# A nanobody against ribosomal protein uL29 from Chlamydiota

## The site and the starting nanobody

The most distinctive feature of this site is an arginine partway along a target helix, offering both a positive charge and a long side chain to pack against. The target is the large ribosomal subunit protein uL29 from Chlamydiota, which sits near the ribosome's peptide exit tunnel. All structures and binding effects described here are computed, not measured, and experiments might show something different.

Target sequence: MARAKKKQEEKDQSIDELRAAAAALDREIFQLRNELSMQKKLEKPHLLKVKRKEKARVLTTITLKQKGVA

Starting nanobody sequence: QVQLVESGGGLVQAGGSLRLSCAASGITLSTYDTGWYRQAPGKERELVAGIGRIAGVTYYADSVKGRFTISRDNAKNTVYLQMNSLKPEDTAVYYCAAQTGYTLTPDYWGQGTQVTVSS

Modelled complex:
Amino acid sequence: MARAKKKQEEKDQSIDELRAAAAALDREIFQLRNELSMQKKLEKPHLLKVKRKEKARVLTTITLKQKGVA
Amino acid sequence: QVQLVESGGGLVQAGGSLRLSCAASGITLSTYDTGWYRQAPGKERELVAGIGRIAGVTYYADSVKGRFTISRDNAKNTVYLQMNSLKPEDTAVYYCAAQTGYTLTPDYWGQGTQVTVSS
């Protein structure tokens, strides 16, 4: 349910809104990488994988909108 | 054979500026997330600036925000760190690192370049 709703929200967003979401995800990913570097472990190691997957989906949606498919 | 080569380090007075370069061979930096890390004696490596492979989003640690600027020149396969308003606390070895989105830690590291800021 939540994933289907989030996927539908991304389809309804403009390219500019999707770019902002991707930028926010990138910043979160850099913060997690810094945590790993300084502490040599992550408190929530699954979170990096989830954020990377979410970013990839957002970027794919941007590409499809730029081609006029979505 | 992948190689990241840092240059531009040196001795500088507090308040001064330096520009670090990270030239890559064997990989195309625009397909990697690239970061500048620094390590002072007795401390862990800190990611101070990063630039994303897609969209070119930048990240800065709070300690350097507003003073350091990361940029990328894809034609030269080079990433830069402009460091302004330098402080003695910025004294460290600075490393360039490249990372795909598939790893938890960087895939490649440079050898490092020393930055020393005197008061």

Numbering runs sequentially along each chain, so nanobody positions do not follow an antibody scheme. The arginine is target Arg33. Around it lie Phe30, Asn34, Ser37 and Met38, with Arg27, Asp26 and Ala23 further along; Arg52, Lys55, Ala56 and Leu59 lie on another helical stretch. Apart from Asp26, every charged residue here is basic.

In the starting model, binder Asp33 (CDR1) forms a salt bridge with target Arg33, and binder Gln99 (CDR3) hydrogen-bonds to it. CDR2 covers both helical stretches, while framework residues Tyr37, Glu44, Arg45 and Leu47 line the Asn34 to Lys40 end. Each variant below is compared with the working design, meaning the best one so far.

## Q99G + T100K

The predicted outcome of Q99G + T100K for engagement of the target is a loss, and the working design stays as it is. Both mutations are in CDR3. Gln99 packs on target Arg33 and hydrogen-bonds to it, while Thr100 has no lasting contact. The variant gives no reliable pose. Glycine has no side chain to replace glutamine's polar one, which may contribute, but the two mutations are not separated.

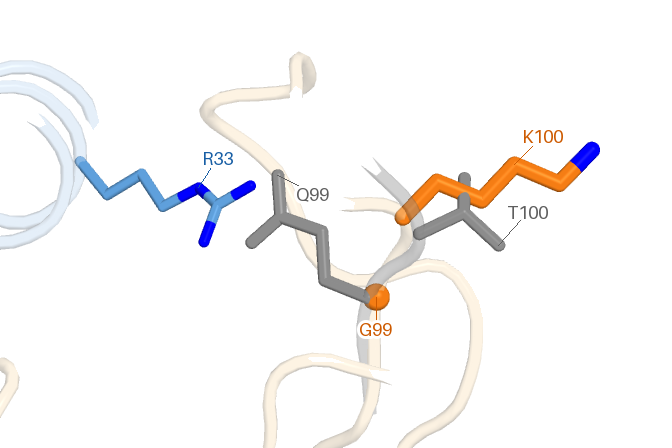
Q99G + T100K beside target Arg33, with the old side chains gray, the new ones orange and the target blue. Throughout, dashed lines are the polar contacts of just the one model drawn; some don't hold up in repeat predictions, and the text doesn't count them.

## R53Y + T58S

The binder with R53Y + T58S should, by prediction, bind the target more avidly than the working design, and it becomes the new one. In CDR2, Arg53 sits near target Lys55, positive against positive. Tyr53 lightly touches Lys55 and Leu59 instead, so relief from repulsion is a plausible reason. Ser58 grazes target Arg27 much as Thr58 did. Elsewhere, Tyr37 loses its packing on target Ser37.

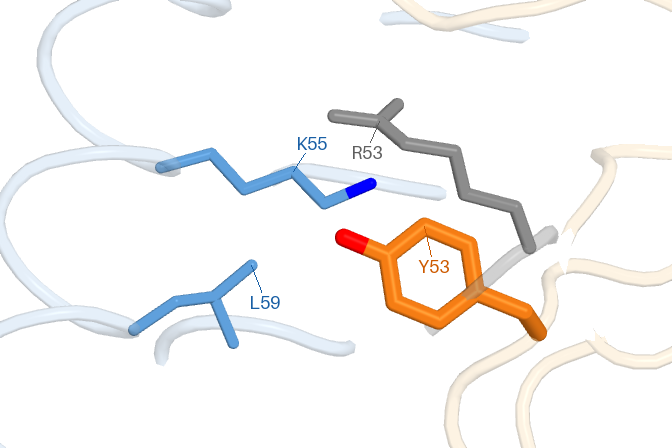
R53Y near target Lys55 and Leu59.

## G52R + I54F + T100S

The G52R + I54F + T100S variant's affinity probably sinks far below the working design's, so nothing is carried forward. In CDR2, Gly52 lies close to target Asp26 and Phe30, and Ile54 packs on Leu59; in CDR3, Thr100 brushes Arg33. No trustworthy pose emerges for the variant. A long arginine where glycine had no side chain may simply be too large, though the trio cannot be untangled.

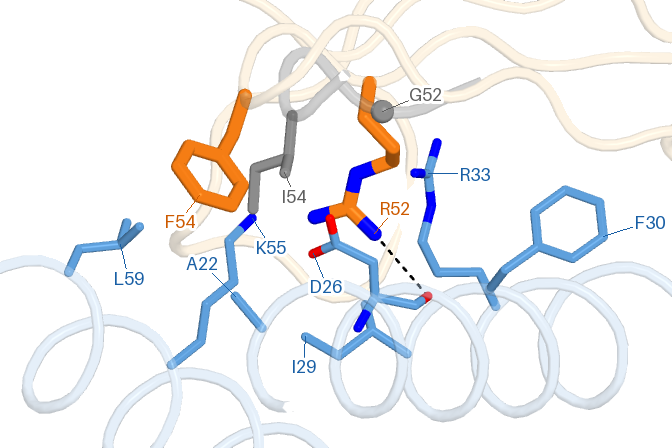
G52R and I54F among target residues including Asp26, Phe30, Arg33 and Leu59.

## G50S + I54V + G101D

For the G50S + I54V + G101D variant, the predicted binding affinity declines sharply, and the working design stands. Gly50 (CDR2) skims target Phe30, Ile54 packs on Leu59, and the backbone of Gly101 (CDR3) hydrogen-bonds to Arg52. The variant's pose is too uncertain to read. Charge offers no obvious explanation, since an aspartate near Arg52 ought to be welcome; added bulk at the glycines is one possibility.

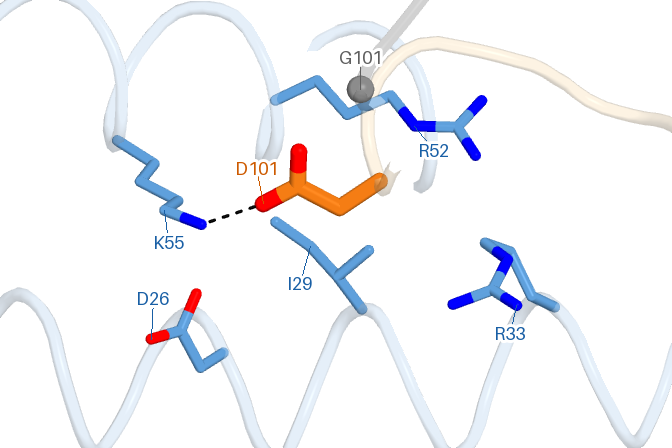
G101D near target residues including Arg33, Arg52 and Lys55.

## S58E

Assuming the binder acquires S58E, the complex with the target is predicted to be less stable, and Ser58 stays. This CDR2 serine only grazes target Arg27. Glutamate might be expected to pair with that arginine, yet it settles into no lasting contact. Meanwhile Asp33 gains a salt bridge with Arg52 and Tyr53 packs on Lys55. These contacts do not explain the loss.

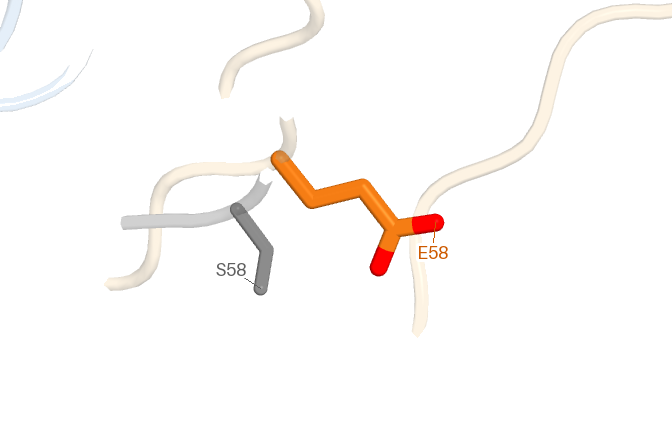
S58E, with no target residue close enough to be drawn.

## Y59D

The predicted effect of Y59D on binding is favorable, and the mutation joins the working design. Tyr59 (CDR2) packs on target Phe30 and Gln31; Asp59 keeps only Phe30. The pose shifts, and Asp33 moves its salt bridge from target Arg33 to Arg52. The backbones of Thr34 and Arg45 gain hydrogen bonds to Arg33 and Lys40, while Glu44 leaves Met38. An extra negative charge probably suits this largely basic surface.

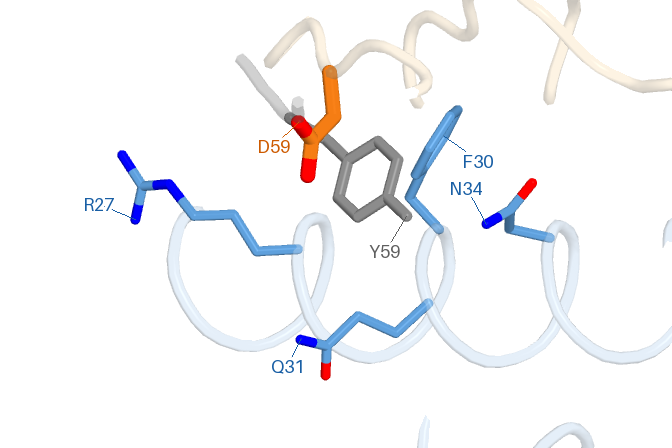
Y59D near target Arg27, Phe30, Gln31 and Asn34.

## V57L + D59I

The predicted outcome of V57L + D59I for engagement of the target is a heavy loss, and neither mutation is kept. Both positions are in CDR2: Val57 packs on target Ala23 and Asp26, and Asp59 on Phe30. No dependable pose is found for the variant. Isoleucine removes the negative charge at position 59, which may hurt beside a basic surface, but the larger leucine at 57 could matter too.

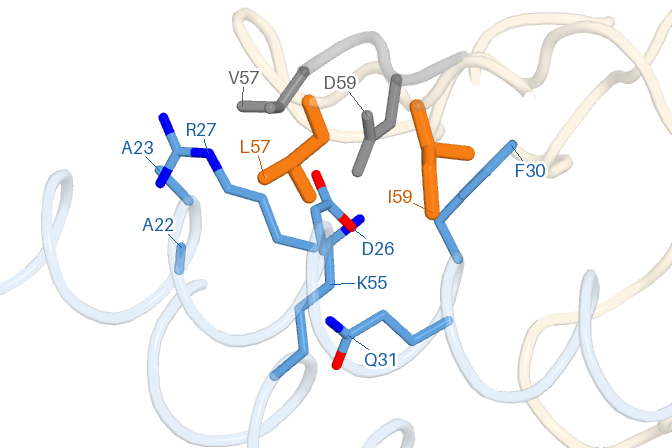
V57L and D59I near target residues including Ala23, Asp26, Arg27 and Phe30.

## Y53N + D59Y + T100K + T103S

The binder with Y53N + D59Y + T100K + T103S should, by prediction, bind the target less avidly than the working design, which is retained. In CDR2, Tyr53 packs on target Lys55 and Leu59, and its side chain hydrogen-bonds to the backbone of Ala56; Asn53 merely touches Lys55. Tyr59 packs on Phe30 and Gln31 again. In CDR3, Lys100 grazes Arg33, and position 103 loses its backbone hydrogen bond to Arg52. The pose shifts, returning the Asp33 salt bridge to target Arg33. Asparagine's smaller, non-aromatic side chain may account for part of the loss.

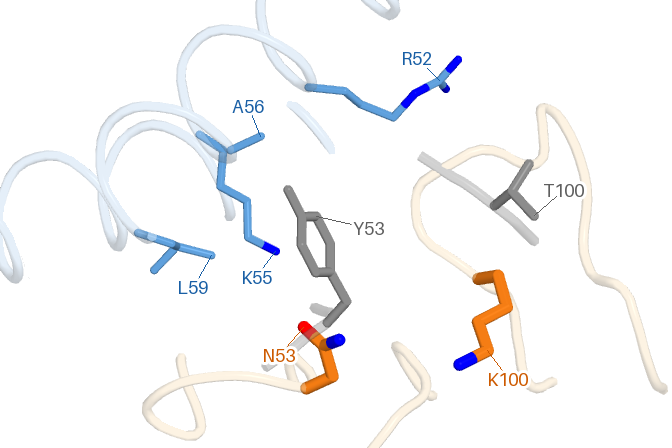
Y53N and T100K near target Arg52, Lys55, Ala56 and Leu59.

## G50S + D59E + T100I + T103I

The G50S + D59E + T100I + T103I variant's affinity probably sinks far below the working design's, so all four mutations are dropped. Yet the contacts look healthy. In CDR2, Ser50 packs on target Phe30, and Glu59 adds a salt bridge with Arg27. In CDR3, Ile100 still grazes Arg52, and Ile103 keeps its backbone hydrogen bond there. Thr34 does lose its backbone bond to Arg33, but framework contacts with Ser37 and Met38 appear. The interface does not account for so large a drop.

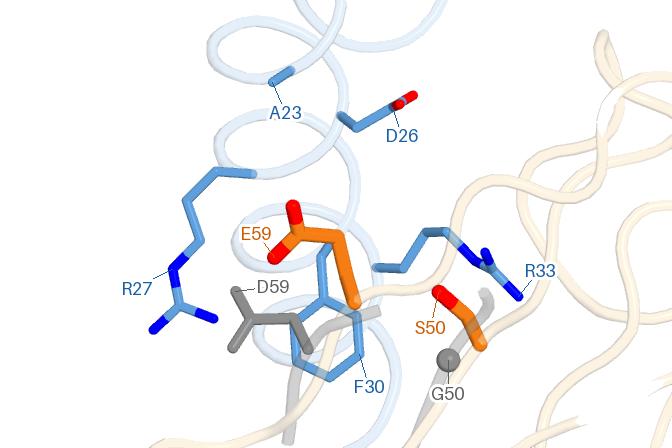
G50S and D59E near target Ala23, Asp26, Arg27, Phe30 and Arg33.

## G50N + Y53L + T100K

For the G50N + Y53L + T100K variant, the predicted binding affinity holds steady, and the working design is left unchanged. In CDR2, Asn50 packs on target Phe30 and hydrogen-bonds to Arg33, whereas Leu53 gives up every steady contact Tyr53 had with Lys55, Ala56 and Leu59. Lys100 in CDR3 loses its light touch on Arg52. The new polar contact at position 50 may offset what is lost at 53.

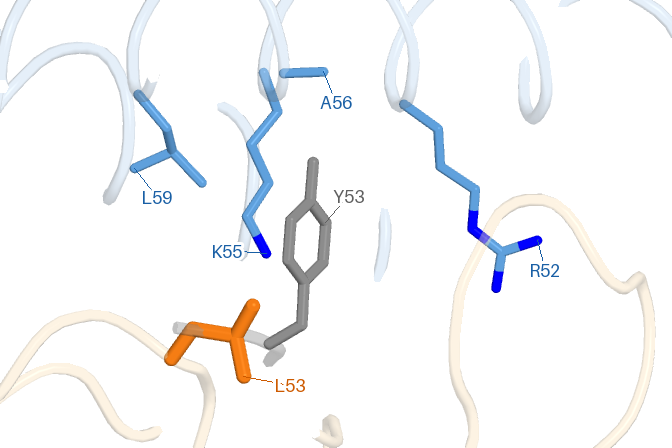
Y53L near target Arg52, Lys55, Ala56 and Leu59.

## Q99E + T100S + L104G + P106D

Assuming the binder acquires Q99E + T100S + L104G + P106D, the complex with the target is predicted to be more stable, and all four CDR3 mutations are carried forward. Gln99 packs on target Arg52 in the working design; Glu99 packs on Arg33 and forms salt bridges with both arginines. Ser100 gains a backbone hydrogen bond to Arg52. Gly104 gives up Leu104's packing on Leu48, and position 106 has no steady contact either way. Glutamate's negative charge between two arginines is the likeliest help, though no variant isolates it.

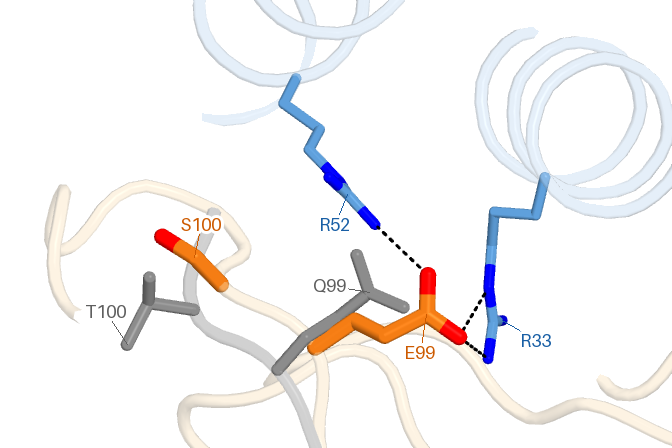
Q99E and T100S near target Arg33 and Arg52.

## G52Y + S100Y

The predicted effect of G52Y + S100Y on binding is strongly detrimental, and the working design remains. Tyr52 (CDR2) packs on target Asp26 and hydrogen-bonds to its backbone. Tyr100 (CDR3) packs on Arg52 but loses the backbone hydrogen bond Ser100 made there. Tyr53 also loses its bonds to Arg52 and Lys55. The bulk of a tyrosine at position 52 may disturb its neighbor Tyr53.

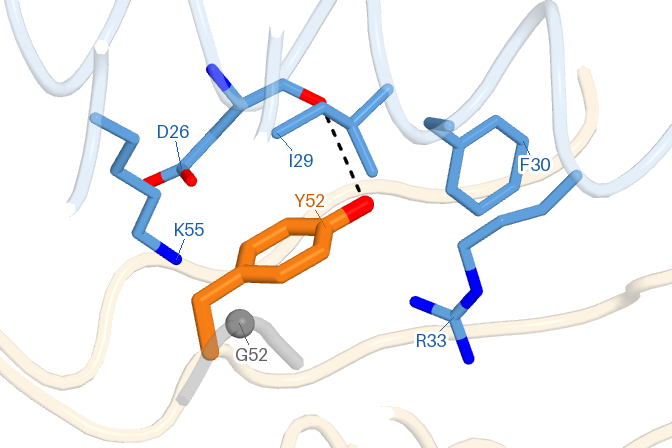
G52Y near target residues including Asp26, Phe30, Arg33 and Lys55.

## D33S + Y53V + Y102M

The predicted outcome of D33S + Y53V + Y102M for engagement of the target is a severe loss, and none of the three is kept. Asp33 (CDR1) forms a salt bridge with target Arg52, despite lying near Asp26. Tyr53 (CDR2) bonds to Arg52, Lys55 and Ala56, and Tyr102 (CDR3) packs on Ala56. The variant's pose cannot be trusted. Serine carries no charge to pair with Arg52, a likely but unisolated factor.

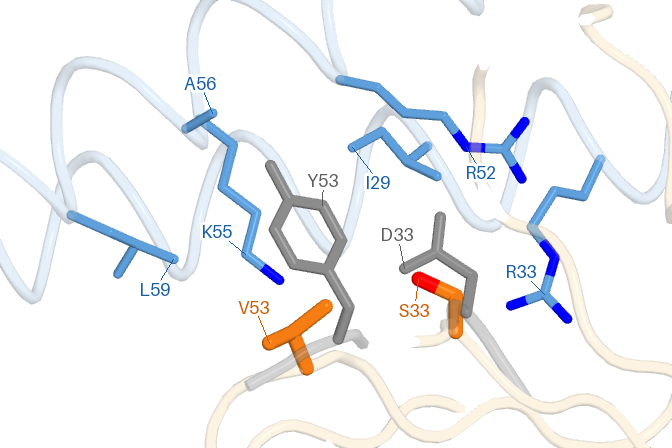
D33S and Y53V near target residues including Arg33, Arg52, Lys55 and Leu59.

## Y53I

The binder with Y53I should, by prediction, bind the target far less avidly than the working design, so Tyr53 stays. The tyrosine side chain hydrogen-bonds to the backbones of target Arg52 and Ala56, and the residue packs on Lys55, Ala56 and Leu59. Ile53 keeps only Leu59. Asp33 gains a salt bridge with Lys55, but Thr34 and Val57 lose backbone hydrogen bonds. Isoleucine cannot hydrogen-bond through its side chain, which probably costs much here.

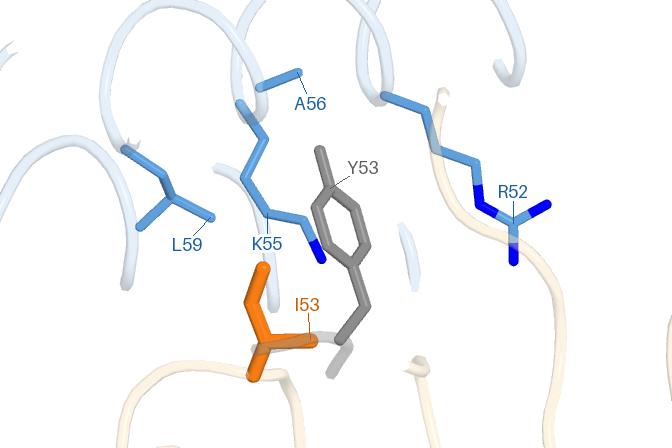
Y53I near target Arg52, Lys55, Ala56 and Leu59.

## T34Y

The T34Y variant's affinity probably sinks far below the working design's, and the mutation is discarded. The backbone of Thr34 (CDR1) hydrogen-bonds to target Arg33; Tyr34 only grazes that residue. Asp33 gains a salt bridge with Lys55, while the framework loses packing on Ser37 and Met38. Tyrosine's size probably prevents the close approach that threonine allows.

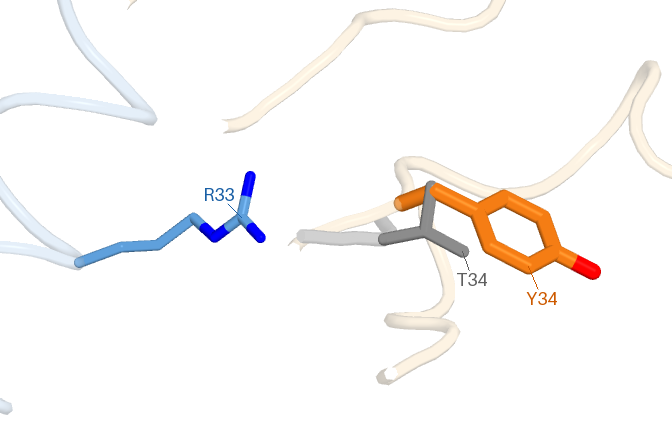
T34Y near target Arg33.

## I51M + V57N + Y102M

For the I51M + V57N + Y102M variant, the predicted binding affinity improves, and all three mutations enter the working design. In CDR2, Met51 grazes target Arg33 as Ile51 did. Asn57 keeps the packing on Ala23 and Asp26, exchanging a backbone hydrogen bond to Asp26 for one through its side chain. Asp59 gains a salt bridge with Arg27. In CDR3, Met102 loses Tyr102's packing on Ala56. Asparagine's polar side chain may suit Asp26, but the share of each mutation is unknown.

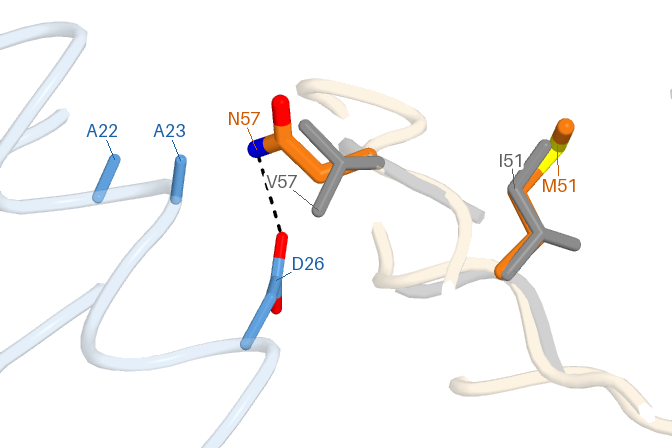
I51M and V57N near target Ala22, Ala23 and Asp26.

## G35T

Assuming the binder acquires G35T, the complex with the target is predicted to be far less stable, and Gly35 is kept. This CDR1 glycine lightly touches target Arg33. Thr35 hydrogen-bonds to Arg33, as does Tyr37, but the pose shifts: Asp33 trades Arg52 for Lys55, Thr34 loses its backbone bond to Arg33, and Tyr37 leaves Ser37. Even a modest side chain may be too large here.

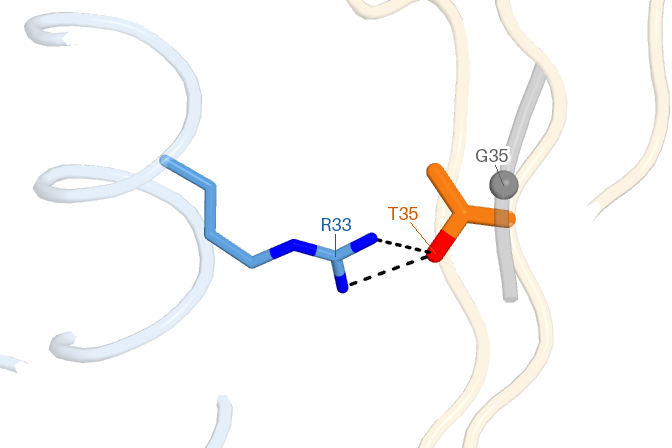
G35T near target Arg33.

## The final design

The best design overall is the working design that gained I51M + V57N + Y102M. It is predicted to bind far better than the starting nanobody, and its modelled interface is confident.

Final nanobody sequence: QVQLVESGGGLVQAGGSLRLSCAASGITLSTYDTGWYRQAPGKERELVAGMGYIAGNSDYADSVKGRFTISRDNAKNTVYLQMNSLKPEDTAVYYCAAESGMTGTDDYWGQGTQVTVSS

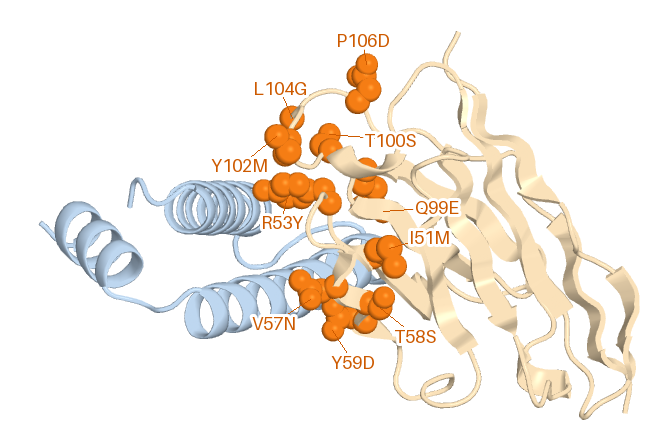
The whole final complex, with the target pale blue, the binder pale orange and the side chains that differ from the start shown as orange spheres.

## What this target wants from a binder

The predictions favor acidic side chains placed precisely among the target's basic residues. In the final model, Asp33 pairs with Arg52, Glu99 with Arg33 and Arg52, and Asp59 with Arg27. Only Y59D is supported by a variant of its own; the cases for Asp33 and Glu99 rest on combinations. Negative charge alone is not enough: S58E is unfavorable, and Glu59 appears in a losing combination despite its salt bridge.

Position 53 favors tyrosine, which both packs and hydrogen-bonds around Lys55, Ala56 and Leu59. Isoleucine alone is a large predicted loss, while leucine holds level only alongside other changes, including Asn50. At position 57, a side chain that packs on Ala23 and hydrogen-bonds to Asp26 looks promising, with asparagine's own share unproven.

Close to Arg33, the predictions favor keeping Thr34 and Gly35, since a larger residue at either is strongly unfavorable by itself. Gly52 also seems best left alone, though its arginine and tyrosine replacements were tried only in company. Framework residues Tyr37, Glu44, Arg45 and Leu47 support the Asn34 to Lys40 end, but no mutation tests them. Finally, a new contact is no guarantee: G35T gains a hydrogen bond to Arg33 and still fares far worse in the predictions, so an added bond should be weighed against the contacts it displaces.